The target was the sulfur carrier subunit of molybdopterin synthase from Planctomycetota, a small protein involved in making the molybdenum cofactor. Its binding site was a largely hydrophobic patch of strands and adjoining loops, with acidic and polar residues alongside. The binder was a nanobody (VHH).

Target sequence: MKLTLEWMSQLRVAAGTALQVLDCPDGVHLTEALEQAIAELPDDRSEALRPLVLVDGRRVSALLVALDGVQVLTDGNPELRPGSTLVLSSPIAGG

Starting nanobody: EVQLVESGGGLVQPGGSLRLSCTASGMDSDYISVGWYRQAPGNQRELAATIIGYFRELYADSVKGRFTISRDKNTVYLQMNSLKPEDTAVYYCHLIILISDDDLEDYWGQGTQVTVSS

The two are predicted to dock like this:
């Protein structure tokens, strides 16, 4: 299934792109999608981005994740729907 | 203590307009997301609109083109135009703040009723 990730602010700088399109397995959960997104980037970008996004297989607690058109998450690891857009922001760097 | 004060709800005919407001106070830091969810009787609470930071607006598909969210300091507004009976719900202000360098916390308003009826 297709997902779109929008990396905001410092996450965009670390990722080297504002938008990333993923082709994920059906029924993928948020953390698995984030892991795949990071792994698909060039090694230097993956290294810079990972500590802002994932810790020990879980998303960083200060990472804001918005499921466009659905909800903004403070916690949880929901199953993603096909065609979802994730908007990702790290307030620590912005703030 | 964080407090949210909502206003602007009411009864309006189909095609009418309402403007909701939500003022946040009692915060030690700026909020990183503020928006509106709604809950119709018998339904789950669902996103209507939210703004991330100052500029990134997100909308439910069902309200795109009719609702506009905006932020002025600690007050968020939802301009609702071309209202339909399907927009009838309790609207809740939803605030996300960073309470430390590594934790997000969310807060909910008490809700304001919007009724769209002939």

Residues are numbered sequentially along each chain, not by an antibody scheme. All structures and outcomes were computed rather than measured, with each effect resting on how a structure prediction rated the interface.

In the starting model, the nanobody's CDR3 loop lay against target S61, A62, L64, V72, T74 and P91, and CDR1 also reached L64 and P91. CDR2 met target E6, M8, L64, D68, V72 and V87, while the framework touched the target from G69 to V72. Each round changed the best design so far, called the reference, and was compared with it.

## Round 1: I96P

Binder I96, in CDR3, rested against target L64, V72 and T74. Changing it to proline brought a large predicted loss, and the nanobody could no longer be placed with confidence. Proline has less reach than isoleucine and lacks a backbone NH, so it may have disturbed both the packing and the base of the loop.

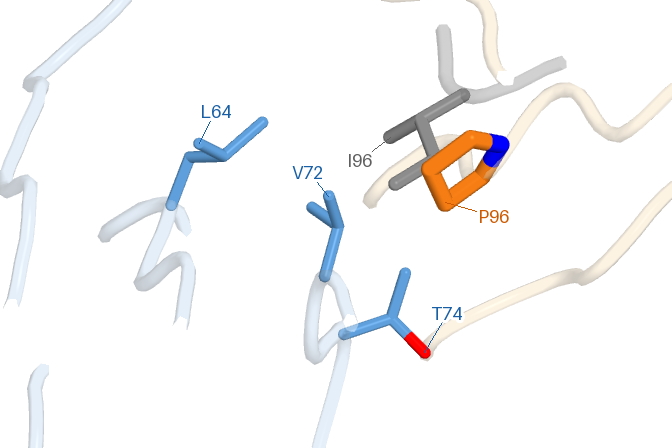
I96P overlaid on the reference pose, with the old side chain gray, the new one orange, and target L64, V72 and T74 blue. Throughout, dashed lines are the polar contacts of just the one model drawn; the description keeps to bonds found in a majority of the models.

## Round 2: D101S

Binder D101, further along CDR3, only grazed target A62 and I92. With serine there, the design ranked about the same and was not kept. S101 made no consistent contact with the target, suggesting that the aspartate's charge had contributed little.

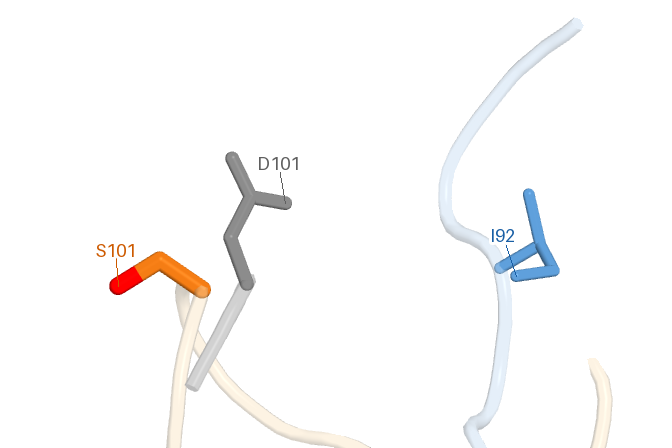
D101S beside target I92.

## Round 3: I96Q

Glutamine replaced binder I96 against target L64, V72 and T74. Predicted binding was much weaker, with no reliable bound arrangement. Glutamine does not restrict the backbone as proline does, so the side chain itself probably mattered: a polar amide is costly to bury against leucine and valine.

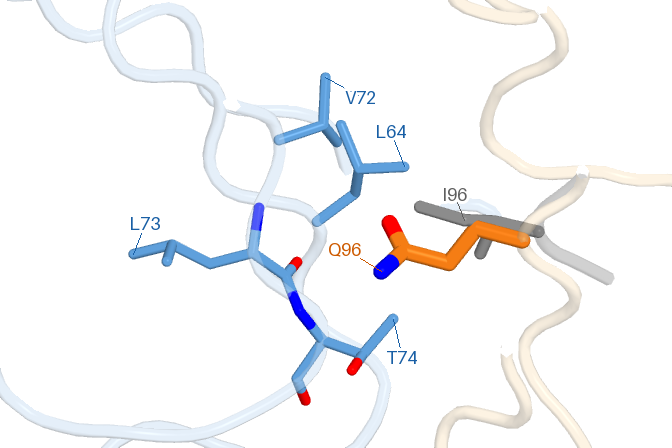
I96Q overlaid on the reference pose near target L64, V72, L73 and T74.

## Round 4: I32P/I52P/I96Q

Three binder isoleucines that shared target L64 changed together. I32 in CDR1 also touched target P91, I52 in CDR2 touched M8 and V87, and I96 touched V72 and T74. The variant ranked far lower, and its placement was uncertain. I96Q had already done as much alone, so the effect of the prolines could not be read.

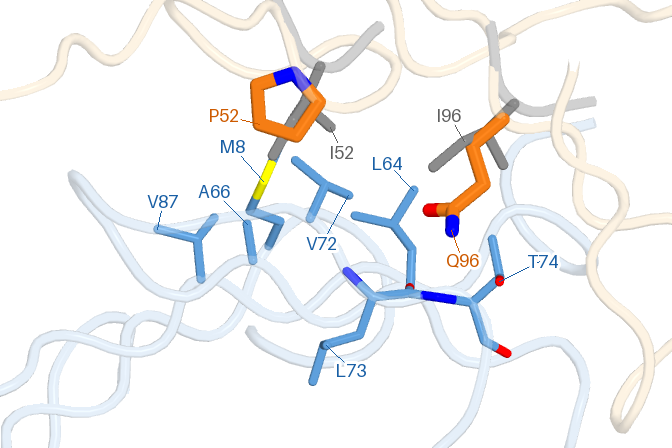
I52P and I96Q overlaid on the reference pose near target M8, L64, V72, T74 and V87.

## Round 5: L58K/Y59V/D106R

In the binder's CDR2, L58 lay against target D68, and Y59 brushed D68 and G69. In CDR3, D106 met target T74. The combined changes gave a large predicted loss and left no dependable contacts to inspect. Lysine near an aspartate can look attractive, but any of the three changes, or their shift toward positive charge, could have been responsible.

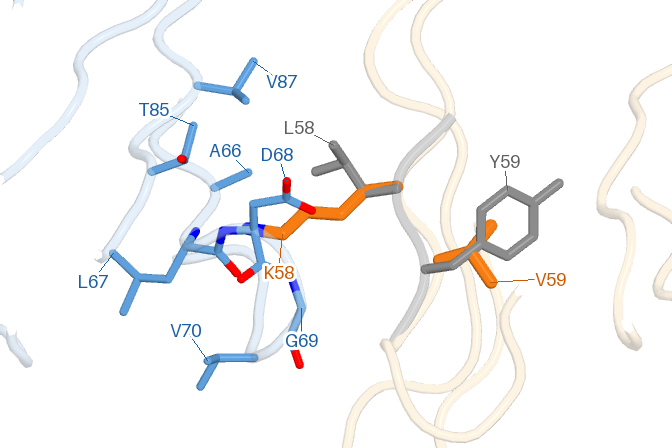
L58K and Y59V overlaid on the reference pose near target A66, D68 and G69.

## Round 6: L98N/D101R/L104Y

These changes all fell in CDR3, where L98 contacted target P91, D101 skimmed target A62 and I92, and L104 covered target A62, L64 and T74. Predicted binding weakened sharply, and no convincing complex formed. Exchanging two leucines for more polar side chains plausibly spoiled their packing, though no change was isolated.

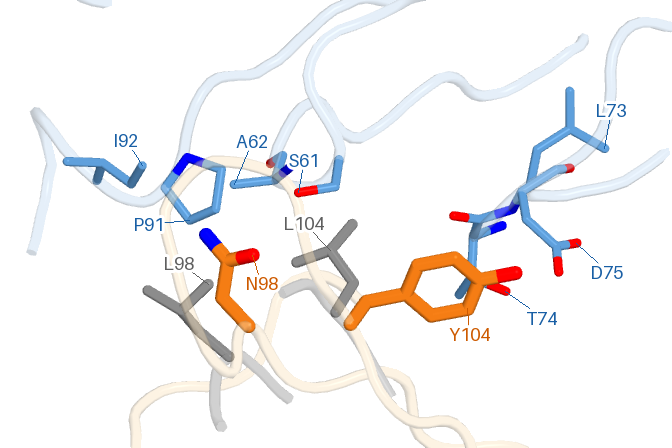
L104Y and L98N overlaid on the reference pose near target A62, T74 and P91.

## Round 7: L58M

Binder L58, whose packing partner was target D68, became methionine. The design ranked higher and became the reference. M58 reached target A66 and Q71 as well as D68, and nearby binder R56 gained a salt bridge to D68. Methionine is longer than leucine and unbranched, which may have let it lie along the surface while leaving room for the arginine.

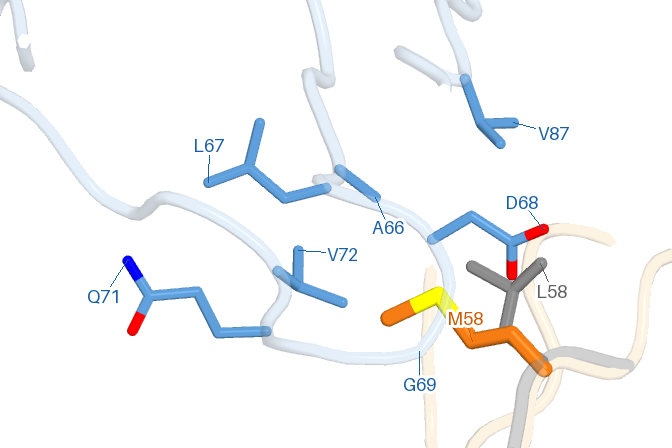
L58M with target A66, D68 and Q71.

## Round 8: L104E

In the new reference, binder L104 sat on target A62 and L64. Glutamate in its place caused a large predicted loss, with no trustworthy pose. Those nonpolar target side chains offered a carboxylate nothing in return for shedding its water, a likely reason for the drop.

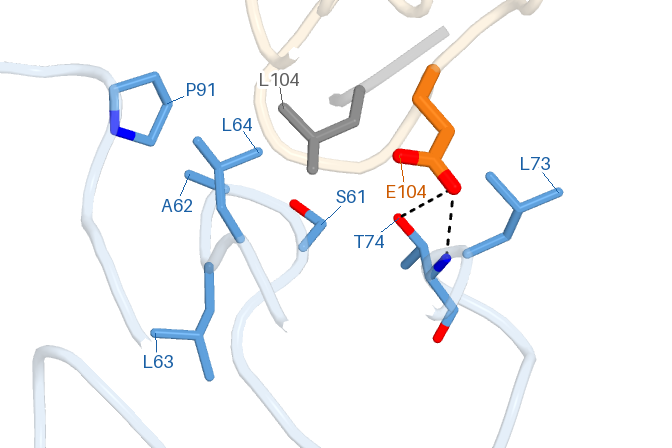
L104E with target S61, A62, L64 and T74.

## Round 9: M58G

Glycine removed the binder side chain that spanned target A66, D68 and Q71. This variant ranked far lower and could not be positioned reliably. The change probably left a gap at the interface, and glycine's flexibility may also have loosened CDR2.

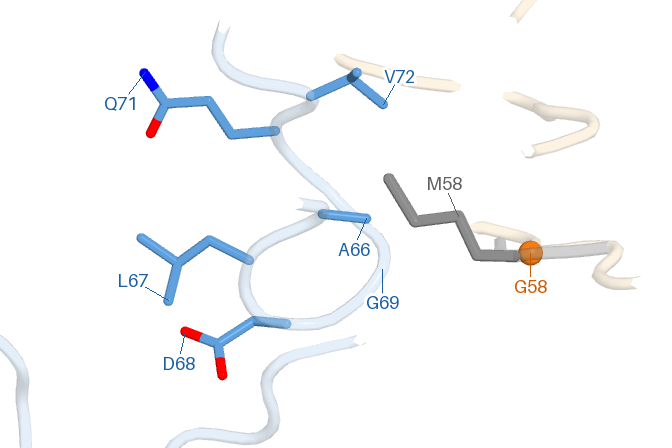
M58G with target A66, D68 and Q71.

## Round 10: I52A/H94S/L104F

Binder I52 pressed against target M8, L64 and V87. In CDR3, H94 lightly touched target T74, and L104 met target A62 and L64. With all three changed, predicted binding was far weaker and the arrangement unresolved. Alanine may have opened a cavity, or phenylalanine crowded its neighbours, but neither effect could be separated from that of H94S.

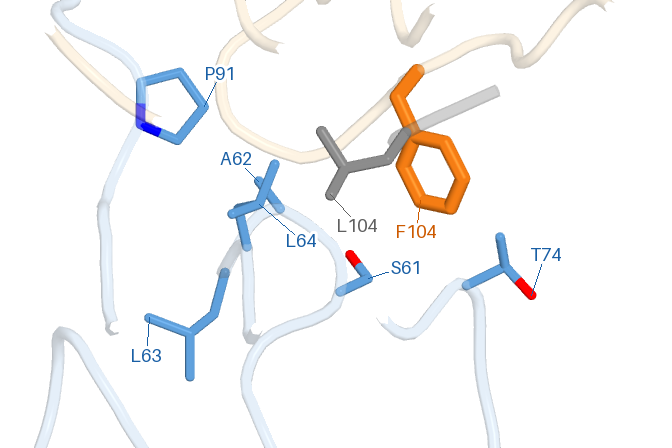
L104F overlaid on the reference pose near target A62, L64 and T74.

## Round 11: R56Y/D102S/D103P

Binder R56, in CDR2, formed salt bridges with target E6 and D68 and lay against M8 and V87. In CDR3, the D102 backbone hydrogen-bonded to target S61 and A62, while D103 just reached S61. A large predicted loss followed, without a credible pose. Tyrosine could not supply the salt bridges, and proline might have bent the neighbouring backbone, but each change's share was unknown.

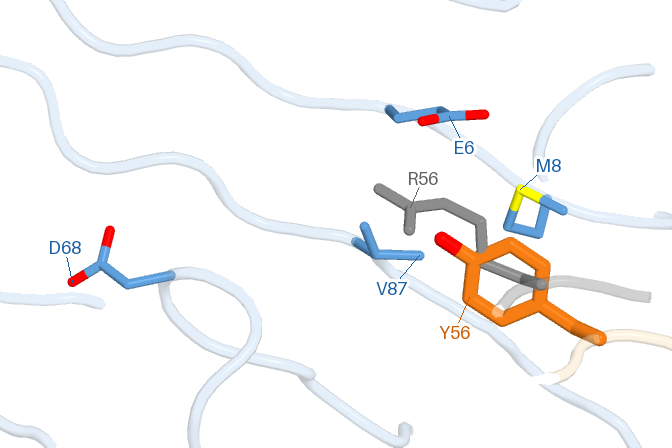
R56Y with target E6, M8, D68 and V87.

## Round 12: T50I

Binder T50, in CDR2, made only glancing contact with target V72 in this reference. The isoleucine variant ranked far lower. I50 did pack against V72, and binder M58 and L98 picked up target V87 and I92, respectively. However, binder R56 lost its salt bridge to target D68, and M58 lost target Q71. The bulkier residue seems to have rearranged its neighbours, adding contacts at the expense of more valuable ones.

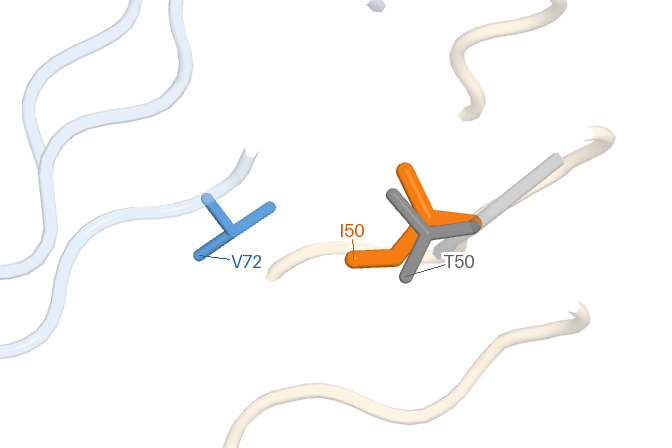
T50I beside target V72.

## Round 13: H94T

At the base of CDR3, binder H94 scarcely touched target T74. Threonine there produced a large predicted loss and an uncertain placement. So slight a contact did not explain the result, though the histidine may have supported the loop's shape.

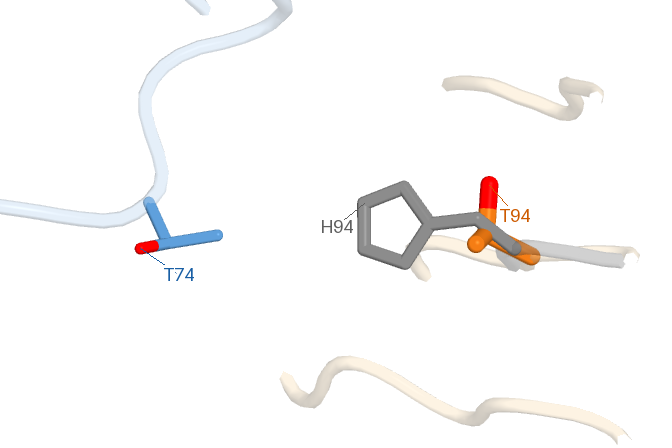
H94T overlaid on the reference pose near target T74.

## Round 14: I32R/F55M/D103F

Binder I32 in CDR1 leaned on target L64 and P91, F55 in CDR2 had no lasting target contact, and D103 in CDR3 grazed target S61. Together the changes gave a predicted gain, and this design, still carrying M58, became the reference.

R32 kept the contact with target P91 and gave up L64, while forming hydrogen bonds to target S89 and the backbone of S90. Binder M55 still had no steady partner, F103 only brushed target S61, and L98 gained packing against target A62. Arginine's reach to polar groups offered the most visible explanation, but none of the three changes was tested alone.

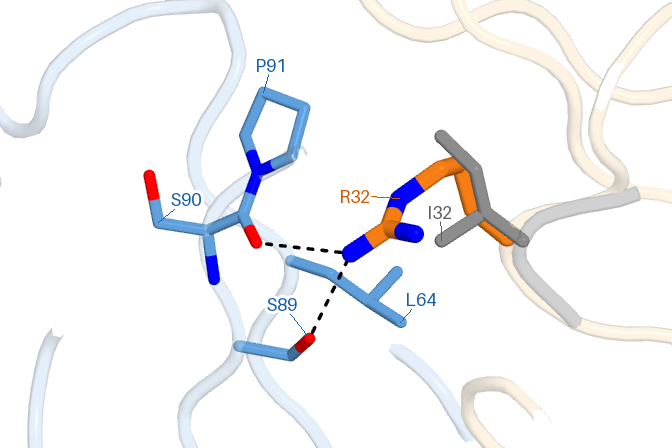
I32R with target L64, S89, S90 and P91.

## Round 15: I96P

Proline was tried again at binder I96, which still contacted target L64, V72 and T74. Predicted binding was much weaker, and no well-defined complex emerged. The changes adopted since the first round apparently could not make up for losing this isoleucine.

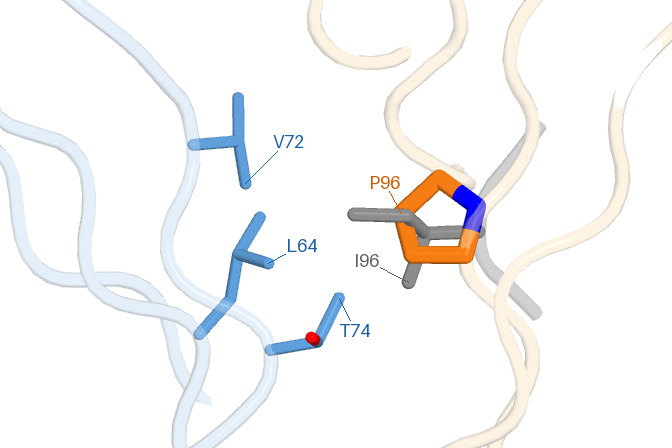
I96P overlaid on the reference pose near target L64, V72 and T74.

## Round 16: D102E

Binder D102 hydrogen-bonded through its backbone to target S61. Lengthening it to glutamate left predicted binding essentially unchanged, so the reference kept aspartate. E102 made the same bond, consistent with a backbone contact that tolerated a conservative side-chain swap.

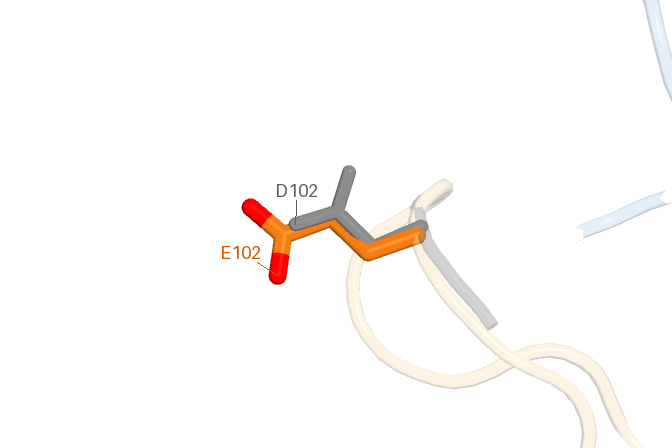
D102E, with no target residue close enough to be drawn.

## Round 17: R56E/I96P/L104I

Binder R56 paired with target E6 and D68, I96 covered target L64, V72 and T74, and L104 met target A62 and L64. The triple variant ranked far lower and had no reliable pose. Glutamate facing two acidic residues was probably unfavourable, but I96P alone had caused a large predicted loss, so little could be learned about R56E or L104I.

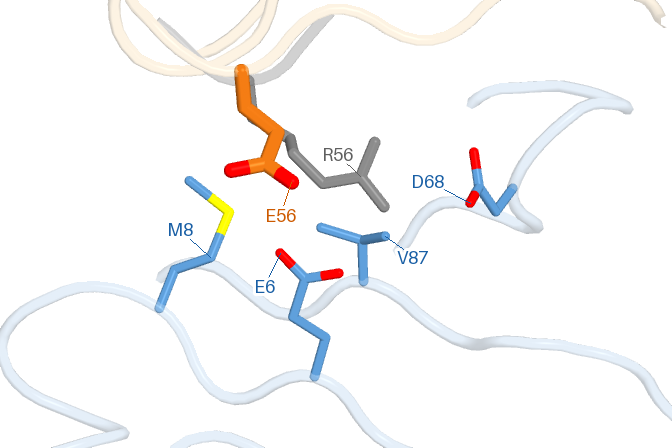
R56E overlaid on the reference pose near target E6, M8, D68 and V87.

## Round 18: M58V

Valine replaced binder M58 against target A66, D68 and Q71. The predicted loss was large, and the nanobody's position became uncertain. Hydrophobicity alone appeared insufficient here: valine is short and branches next to the backbone, so it probably lacked the reach of leucine or methionine.

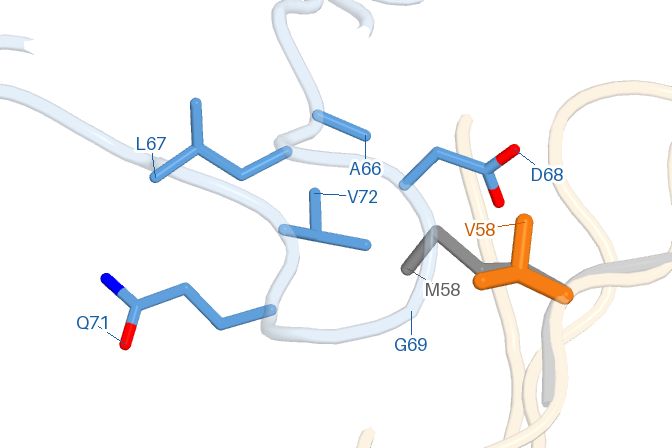
M58V overlaid on the reference pose near target A66, D68 and Q71.

## Round 19: R56Y

Binder R56, salt-bridged to target E6 and D68 and resting on M8 and V87, now changed to tyrosine on its own. Predicted binding was far weaker. Y56 retained only target V87, the pose shifted, and binder I52 and I96 lost their packing on target V87 and L64, respectively. The arginine's charge pairs probably helped hold the nanobody where its hydrophobic residues fitted.

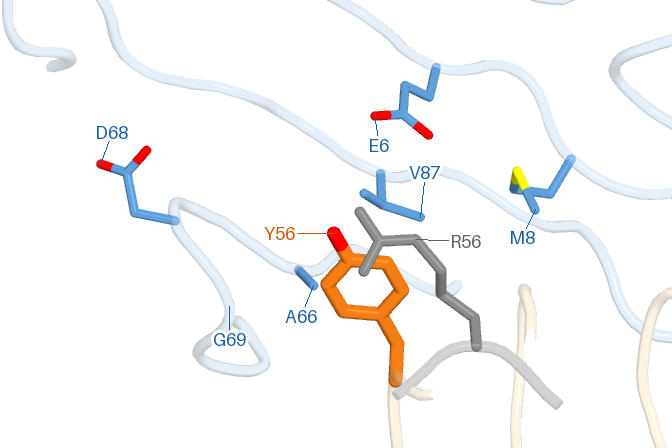
R56Y with target E6, M8, D68 and V87.

## The resulting design

The overall best was the round 14 design, I32R/F55M/L58M/D103F. It ranked far higher than the starting nanobody, and its interface was predicted with confidence.

Final nanobody: EVQLVESGGGLVQPGGSLRLSCTASGMDSDYRSVGWYRQAPGNQRELAATIIGYMREMYADSVKGRFTISRDKNTVYLQMNSLKPEDTAVYYCHLIILISDDFLEDYWGQGTQVTVSS

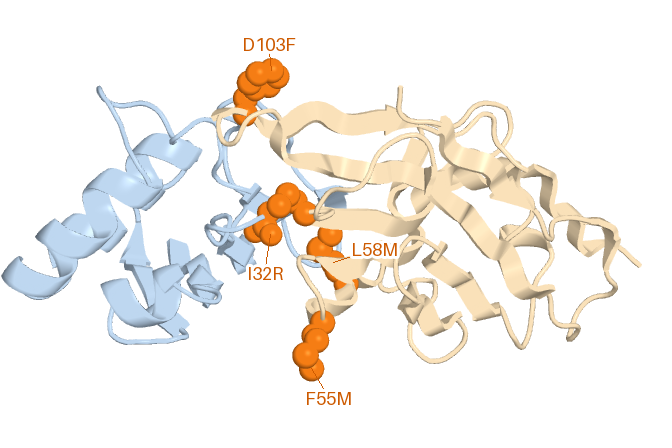
The whole final complex, with the target pale blue, the binder pale orange, and side chains that differ from the start as orange spheres.

## What this target wants from a binder

The predictions favored aliphatic side chains over the target's hydrophobic patch: binder I96 on target L64, V72 and T74, and binder L104 on target A62 and L64. Binder I52 and L98 extended this packing, though neither was changed alone. Framework Y37, which hydrogen-bonded to the backbone of target V72, and L47, which lay on target G69 and V70, were never varied.

Around that patch, the predictions favored long side chains. These were arginine at binder position 56 for target E6 and D68, and methionine at 58 for target A66, D68 and Q71. Arginine at binder position 32 reached target S89 and S90, although its predicted gain came jointly with F55M and D103F. Binder positions 101 and 102 tolerated the mild single changes tried.

The changes to avoid in the binder, by these predictions, were proline or glutamine at 96, a negative charge at 104, short side chains at 58, and tyrosine at 56. The predictions also favored keeping T50 and H94, where the single replacements tried were costly even though both residues made little contact with the target.